The target is HlyB, a type I secretion system ATPase from Pseudomonas syringae group genomosp. 3, in a sequence that may be a single domain of it: MNDSEIGTQAPENAPRIDTGLASLVMLARFHQVAASPEQLAHEFGSPDQSLSQDSLLLAARKLGLKAKAAKTTTERLDRTPLPAIAADNNGGFFIIARLDQGKALIHDPLAQRPEVVTFEALQARWTGQLLLIRSEAGTPGESSREALQK

The starting binder is a minibinder of 79 residues: SDLAEFFAKATGPAEVSFFIAMFLSSLGLEYEGRGLSEEDRRRLKRLAELIIRGDPKEREKYARELIRLFDRLEEEAAQ

Structure prediction before any mutation:
Amino acid sequence: MNDSEIGTQAPENAPRIDTGLASLVMLARFHQVAASPEQLAHEFGSPDQSLSQDSLLLAARKLGLKAKAAKTTTERLDRTPLPAIAADNNGGFFIIARLDQGKALIHDPLAQRPEVVTFEALQARWTGQLLLIRSEAGTPGESSREALQK
Amino acid sequence: SDLAEFFAKATGPAEVSFFIAMFLSSLGLEYEGRGLSEEDRRRLKRLAELIIRGDPKEREKYARELIRLFDRLEEEAAQ
Repeated sequence: MNDSEIGTQAPENAPRIDTGLASLVMLARFHQVAASPEQLAHEFGSPDQSLSQDSLLLAARKLGLKAKAAKTTTERLDRTPLPAIAADNNGGFFIIARLDQGKALIHDPLAQRPEVVTFEALQARWTGQLLLIRSEAGTPGESSREALQK
Repeated sequence: SDLAEFFAKATGPAEVSFFIAMFLSSLGLEYEGRGLSEEDRRRLKRLAELIIRGDPKEREKYARELIRLFDRLEEEAAQ
């Protein structure tokens, strides 16, 4: 029972799509920062396993982005910098891109397209954990609501 | 209430480009990269510019045209 193949295991549950890494690469592009998913996976994780939340934060910082984890609620999302990476209840990650009138635009890298969901649907799949990703050099990646933080 | 409304309310070039990138990533395409025909890339660029800088009364119309373009791209990928 204890002969698990450490370090050489192929990912079975993620058919080679690391949702956290994919989300981070898209967020980096939003902040106009180049990111190679292959290089980040090689440096911060195992190619056979998805990056952890801590590895995603380290990878974001390696790219020159400010990154931190936060726990919050749908009620407070409109005061939270978006787009951000959200931890899914299934152990993966997805993007919360924008809010409008009690709805959220989200993108799960495993989904066929971005979706508009209600806050109820978001709460049902989201742990409340966010990875907040911001540019150090400018403000183009912040939501319009967070511009009020002066 | 739908994707077009979210696109119509985008607050600048970075957010519009990001929304487009989210759609293209599901198809294995890149906005500024290979895999997208020249015609489609130029149409995406024109629609993005119209959403950002065009007539505000027409922004939801342009966003709906952009969503239709994605619908066609998805149909082509499924065939």

Every structure and every binding outcome described here was computed from predicted interfaces; none has been measured.

The first round combined three substitutions, F6L/F18L/S26A. In the starting design, F6 on helix 1 lay against a broad patch of the target: R98, L99, D100, K103, A104, L105 and V116. F18 on helix 2 packed among the target's M26, L27, F30, P83 and I95, while the side chain of S26 hydrogen-bonded to the backbone of A111 and Q112. It seems that F6L/F18L/S26A, when placed in the starting design, is unfavorable to binding, so the start remained the baseline. L6 kept only D100, L105 and V116, L18 kept M26, F30 and P83, and A26 had no hydroxyl with which to hydrogen-bond. The likely reason is lost contact area and polarity, though the three effects cannot be separated.

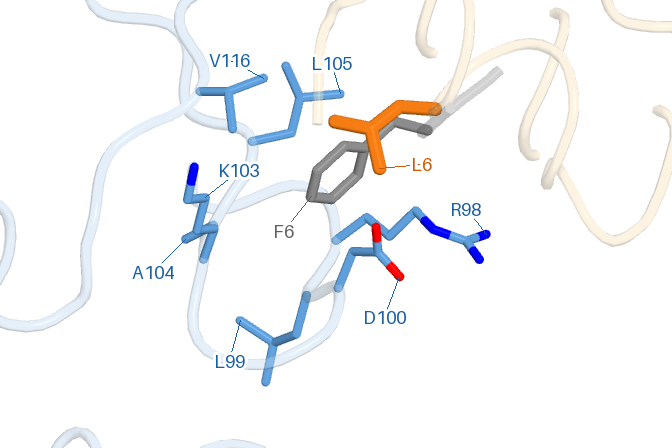
F6L beside target residues R98, L99, D100, K103, A104, L105 and V116, with the old side chain in gray, the new one in orange and the target in blue. The close-ups each come from a single predicted structure, whose polar contacts are dashed; the discussion ignores those that don't recur across predictions.

The second round tried F19M/A21N/S26R, all on helix 2. F19 packed on the target's R98 and L105, A21 sat at the edge of M26, and S26 made the backbone hydrogen bonds already described. The F19M/A21N/S26R variant is thought to leave this binder about as able to bind the target as before, and the baseline stood. M19 held the same two residues as F19, and N21 stayed at the margin. R26 kept a side-chain hydrogen bond to the backbone of A111 and packed on A111 and Q112. Presumably the new side chains were close enough substitutes in size and polarity.

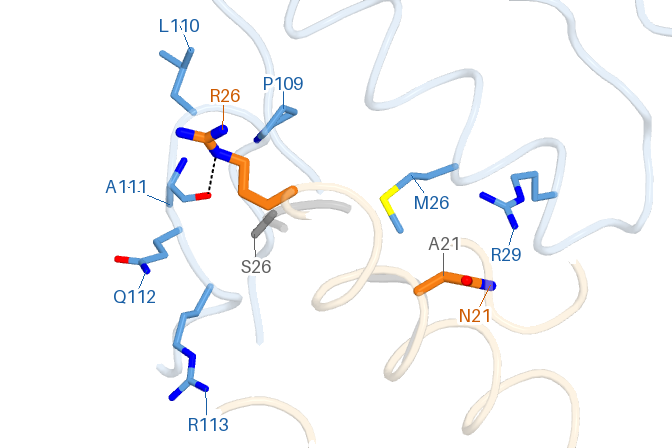
S26R and A21N near target residues M26, R29, P109, L110, A111, Q112 and R113.

The third round paired A21N with S25F. A21 made only slight contact with the target's M26, and the side chain of S25, also on helix 2, hydrogen-bonded to H107. There is reason to expect that A21N/S25F makes binding to the target stronger, and the pair became the new baseline. F25 gave up the hydrogen bond to H107 and packed instead on A22, M26 and P109, while N21 touched no more than A21 had. A large aromatic ring probably suits these mostly nonpolar neighbors better than a small hydroxyl, although A21N was not tested alone.

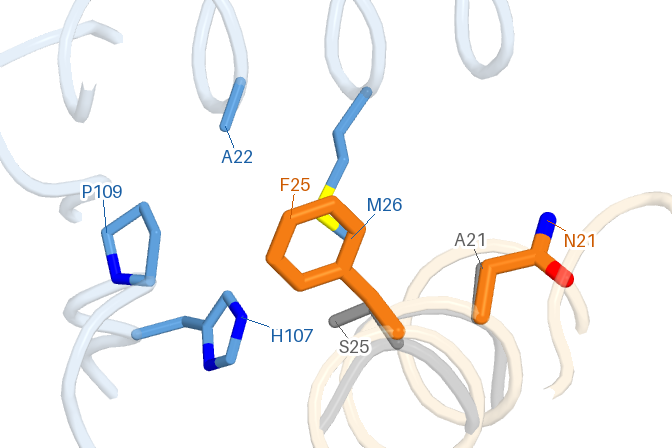
S25F and A21N near target residues A22, M26, H107 and P109.

The next round made F6Y/I67A. F6 still covered its seven-residue patch from R98 to V116, and I67 on helix 4 grazed the target's R113. F6Y/I67A is predicted to be highly unfavorable for binding, and the baseline was kept. The model gave no trustworthy placement for the variant, so there are no new contacts to compare. Tyrosine differs from phenylalanine by one hydroxyl, and a polar group in a largely buried spot is a plausible cause, but I67A may have contributed.

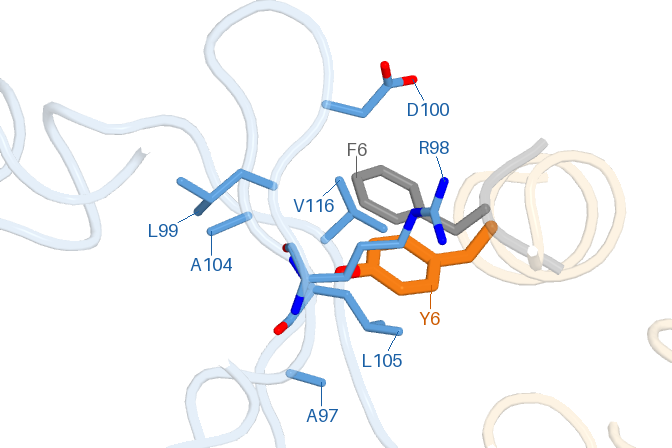
F6Y, laid onto the earlier design's pose, near target residues A97, R98, L99, D100, A104, L105 and V116.

The following round made D2E/L3K/F23Y. On helix 1, D2 formed a salt bridge with the target's K103 and packed on V116, where L3 packed too. F23 on helix 2 packed on R113 and P114. It seems that D2E/L3K/F23Y, when placed in the baseline, is strongly unfavorable to binding; the baseline did not change. E2 preserved the salt bridge and the V116 contact. K3 gained a side-chain hydrogen bond to the backbone of P114, but it left V116 and brought its positive charge near R113. Y23 kept P114 and lost R113. The like charges at position 3 are one probable cost.

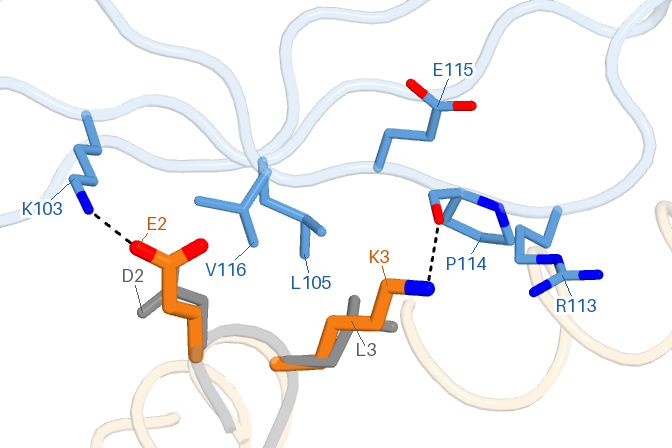
L3K and D2E near target residues K103, L105, R113, P114, E115 and V116.

Position 3 was changed again in L3M/A14N. L3 packed on V116, and A14, near the start of helix 2, packed on the target's F30. The L3M/A14N variant is thought to leave this binder about as able to bind the target as the baseline, which was retained. M3 reached L105, P114, E115 and V116, and N14 stayed on F30. Elsewhere, K9 no longer packed on D100. The wider reach of methionine may have been offset by that loss, but the contacts do not settle it.

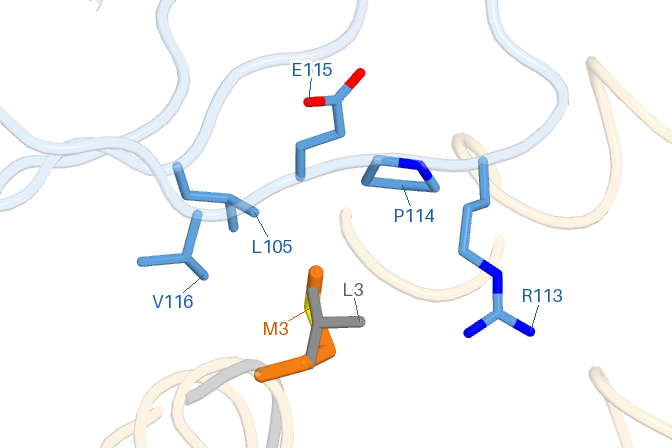
L3M near target residues L105, R113, P114, E115 and V116.

The next round combined L3Y/F19W/E74D. L3 rested on V116, F19 on R98 and L105, and E74 on helix 4 formed a salt bridge with the target's R113. There is reason to expect that L3Y/F19W/E74D makes binding to the target much weaker, and the baseline carried on. Y3 moved from V116 to P114, W19 held the same two residues as F19, and D74 made only marginal contact with Q112 and R113. The D2 salt bridge with K103 also disappeared. Aspartate is one carbon shorter than glutamate, which may explain the loss at R113, but the blame cannot be divided among the three.

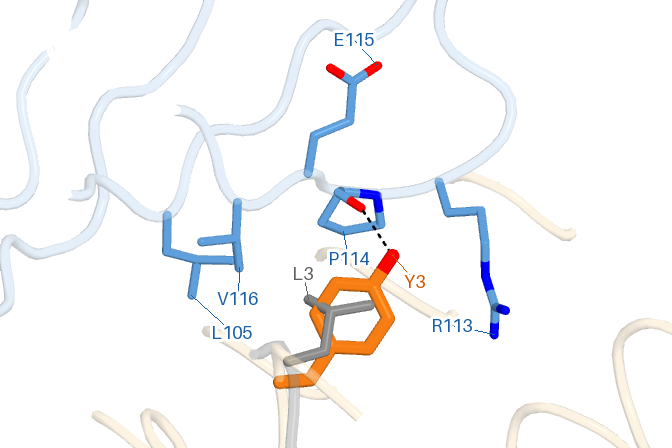
L3Y near target residues L105, R113, P114, E115 and V116.

Then came T11D/M22L/S26L. T11, in the loop after helix 1, lay at the edge of R98. M22 on helix 2 packed on A97, L105, H107 and P114, and S26 hydrogen-bonded through its side chain to the backbone of A111 while packing on Q112. T11D/M22L/S26L is predicted to be highly unfavorable for binding, leaving the baseline as it was. No reliable pose emerged, so the new contacts are unknown. Leucine at position 26 cannot make the serine's hydrogen bond, which is a possible factor.

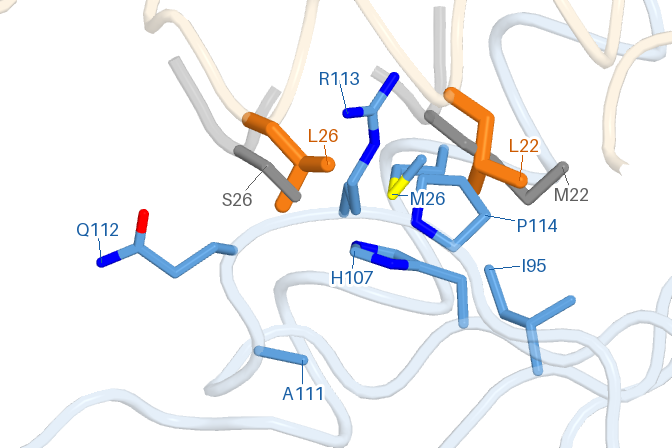
M22L and S26L near target residues M26, I95, H107, A111, Q112, R113 and P114.

T11D returned in the next round with A14R and K57E. T11 was still at the margin of R98, A14 packed on F30, and K57 on helix 4 had no steady contact with the target. It seems that T11D/A14R/K57E, when placed in the baseline, is favorable to binding, and all three were carried forward. The listed contacts barely moved: D11 remained beside R98, R14 remained on F30, and E57 still touched nothing steadily. An acidic residue near R98 is a sensible match of charge, but the contacts do not explain the gain.

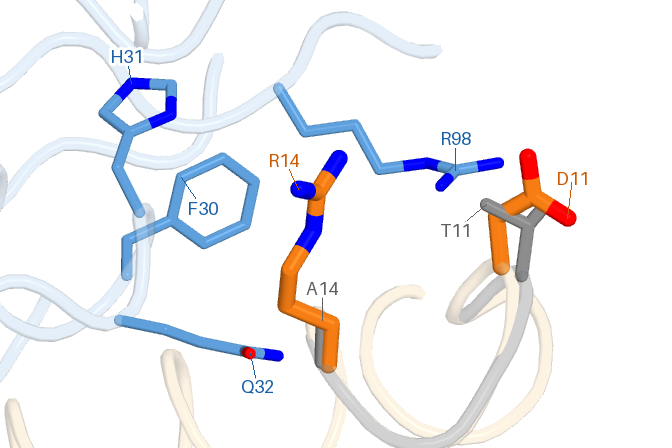
A14R and T11D near target residues F30, H31, Q32 and R98.

The next round tested E30D/I67Q. E30, in the loop after helix 2, formed a salt bridge with the target's R29, and I67 grazed R113. The E30D/I67Q variant is thought to leave this binder less able to bind the target, so the baseline held. D30 was reduced to slight contact with R29, and Q67 still only grazed R113. New packing by M22 on M26 and by Y31 on R29 did not make up the difference. The shorter acid probably sacrificed the salt bridge, though I67Q was present too.

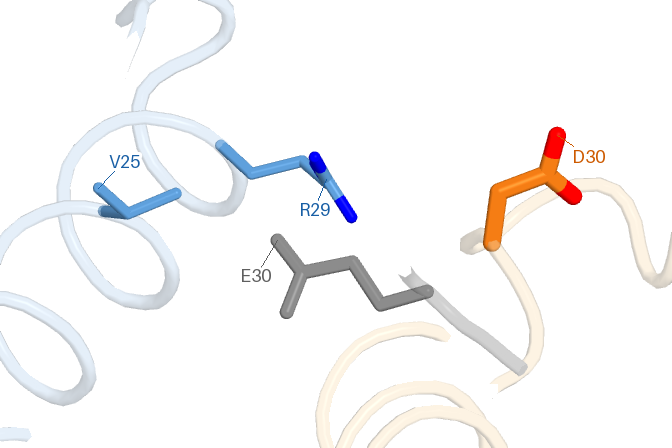
E30D near target residues V25 and R29.

K9R/F18I followed. K9 on helix 1 made a backbone hydrogen bond to R98 and a salt bridge with D100, while F18 packed on M26, L27, F30, P83 and I95. There is reason to expect that K9R/F18I makes binding to the target much weaker, and the baseline was unchanged. R9 kept both interactions and added contact with Q101. I18 kept only F30 and P83, and F25 lost P109. The smaller side chain at position 18 is the likelier culprit, although the pair was not separated.

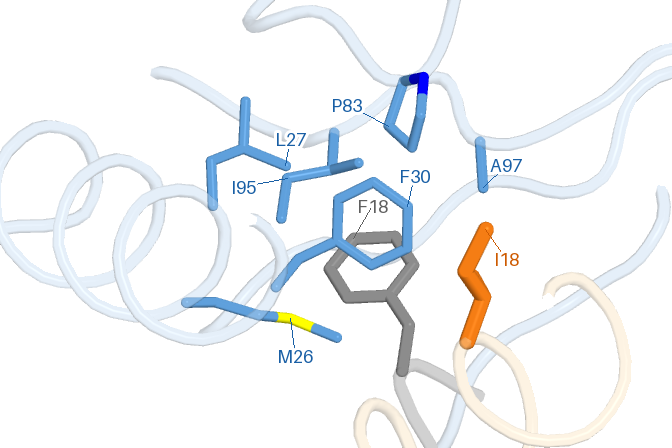
F18I near target residues M26, L27, F30, P83, I95 and A97.

The next round made L3M/F19D/E74Q. L3 now packed on R113 and V116, F19 on R98 and L105, and E74 held its salt bridge with R113. L3M/F19D/E74Q is predicted to be highly unfavorable for binding, and the baseline stayed in place. M3 again spread over L105, P114, E115 and V116. D19 formed a salt bridge with R98 but left L105, and the uncharged Q74 only grazed Q112 and R113. Replacing an aromatic ring with a charge beside L105, and losing a charge opposite R113, are both reasonable explanations.

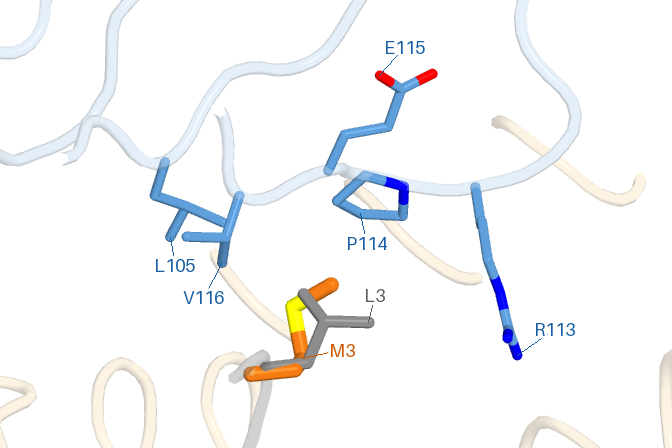
L3M near target residues L105, R113, P114, E115 and V116.

M22L/D71H/E74L came next. M22 packed on A97, L105 and H107, while D71 and E74, both on helix 4, formed salt bridges with R113. It seems that M22L/D71H/E74L, when placed in the baseline, is unfavorable to binding, and nothing was carried forward. L22 touched H107 and P114 but not A97 or L105, H71 only grazed R113, and L74 packed on Q112. Both acidic partners of R113 had gone, which probably hurt, with the change at M22 as a further candidate.

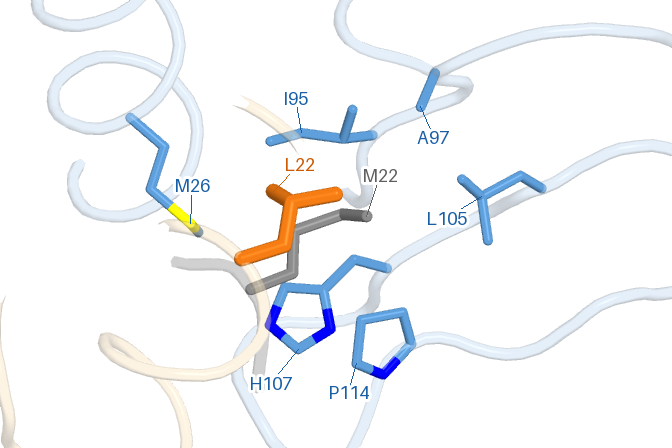
M22L near target residues M26, I95, A97, L105, H107 and P114.

The next round made F6Y/D11L. F6 covered the same seven residues as at the start, and D11 sat at the margin of R98. The F6Y/D11L variant is thought to leave this binder far less able to bind the target, so the baseline persisted. Again the model offered no dependable pose. The added hydroxyl at position 6 remains a plausible cause, but D11L also removed a negative charge near R98.

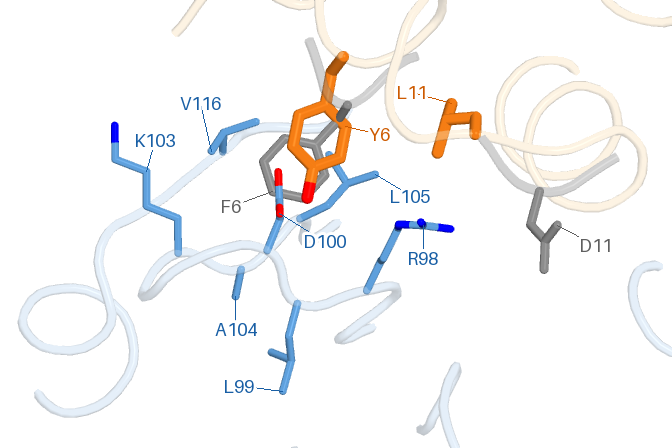
F6Y and D11L near target residues R98, L99, D100, K103, A104, L105 and V116.

Position 6 changed once more in F6I/F70Y. F6 still had its broad contact, and F70 on helix 4 grazed R113. There is reason to expect that F6I/F70Y makes binding to the target weaker, and the baseline was kept. I6 held only D100, L105 and V116. Y70 gained a side-chain hydrogen bond to the backbone of Q112, and D11 a salt bridge with R98, but E74 lost its salt bridge with R113. The smaller, non-aromatic side chain at position 6 probably cost more than the new polar contacts returned.

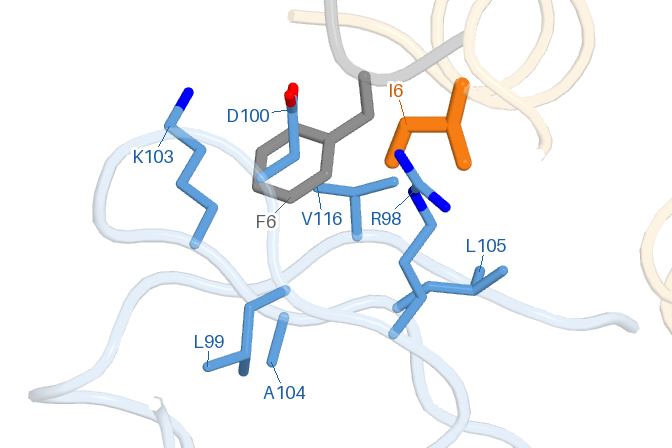
F6I near target residues R98, L99, D100, K103, A104, L105 and V116.

A10I/F19L/E30Q was next. A10, in the loop after helix 1, grazed R98, F19 packed on R98 and L105, and E30 paired with R29. A10I/F19L/E30Q is predicted to be highly unfavorable for binding, and the baseline remained. I10 packed on R98, but L19 kept only L105, Q30 lost steady contact, and the E15 salt bridge with R98 vanished. Lost charge pairing is a likely contributor, shared with the smaller residue at 19.

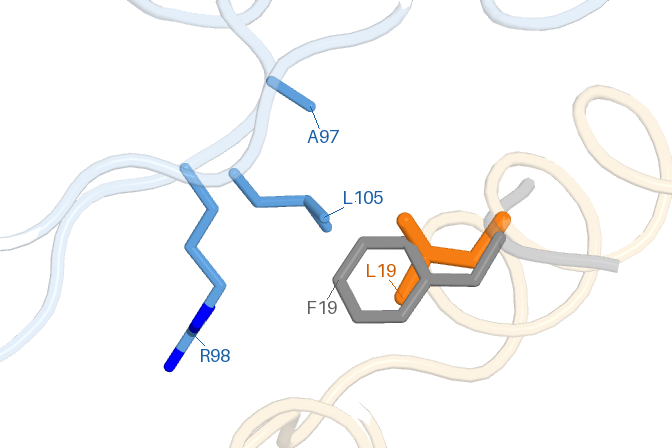
F19L near target residues A97, R98 and L105.

The next round made L3H/F18L. L3 packed on R113 and V116, and F18 on M26, L27, F30, P83 and I95. It seems that L3H/F18L, when placed in the baseline, is favorable to binding, and the pair became the new baseline. H3 kept V116 and added a side-chain hydrogen bond to the backbone of P114. L18 retained only F30 and P83, while F19 gained A97. The polar contact at position 3 may have outweighed the reduced packing at 18.

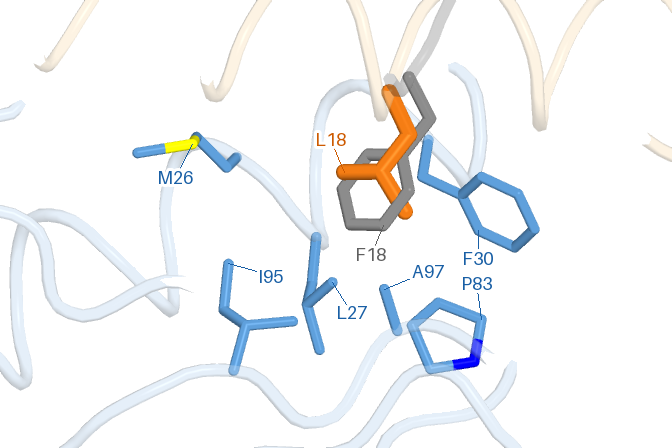
F18L near target residues M26, L27, F30, P83, I95 and A97.

The next round tried D2E/E30A/K45E. D2 formed its salt bridge with K103 and packed on V116; neither E30 nor K45, on helix 3, now had a steady target contact. The D2E/E30A/K45E variant is thought to leave this binder about as able to bind the target, and the baseline was not replaced. E2 kept the salt bridge and V116, while A30 and E45 touched nothing steadily. Keeping the negative charge at position 2 probably explains why little changed.

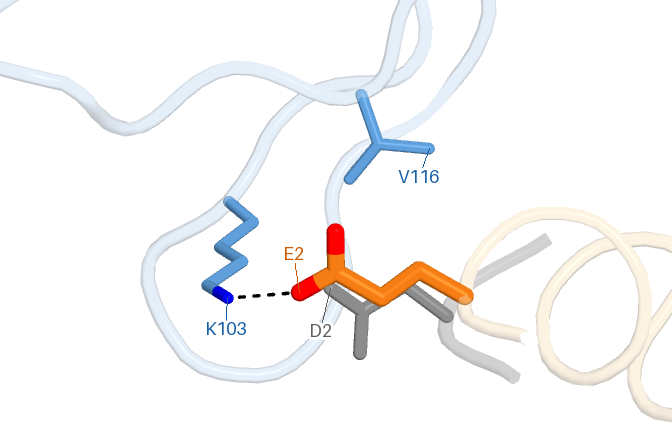
D2E near target residues K103 and V116.

The best design overall was therefore the one formed by L3H/F18L, which carries L3H, T11D, A14R, F18L, A21N, S25F and K57E and is predicted to bind far better than the start: SDHAEFFAKADGPREVSLFINMFLFSLGLEYEGRGLSEEDRRRLKRLAELIIRGDPEEREKYARELIRLFDRLEEEAAQ

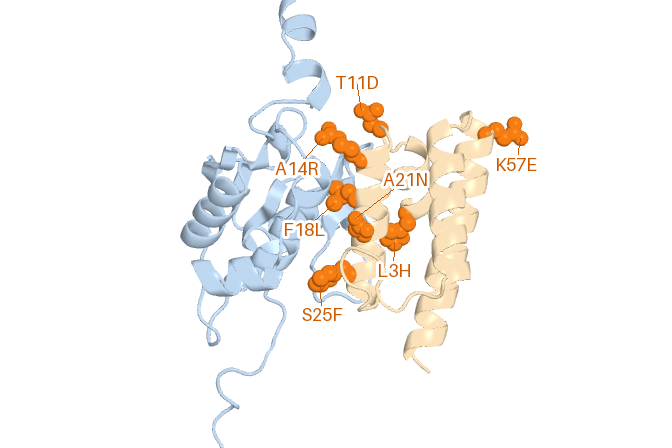
The whole final complex, with the target in pale blue, the binder in pale orange and the side chains that differ from the start as orange spheres.

For this target, the predictions favor a nonpolar core on helices 1 and 2, ringed by well-placed charges. Position 6 appears to want phenylalanine: leucine, isoleucine and tyrosine all appeared in weaker variants, though never alone. Position 19 favors a side chain that covers both R98 and L105; methionine was tolerated, while tryptophan, aspartate and leucine came in losing combinations. Methionine is the safer choice at 22, and an aromatic residue at 25 looks useful against A22, M26 and P109. Position 18 accepts leucine in the final setting, but its other replacements came in weaker sets. At position 3, histidine fared best and methionine gave mixed results, while lysine, close to R113, is best avoided. Position 26 seems to need a side chain able to hydrogen-bond to the backbone near A111, as serine and arginine can.

Around this core, the predictions favor acids at 71 and 74 facing R113, with glutamate preferred at 74, an acid at 2 facing K103, and a basic residue at 9 facing D100. What to avoid is shrinking or adding polarity to the ring at 6, and removing the negative charges that face R113. Because every round changed several residues at once, these remain leanings rather than rules.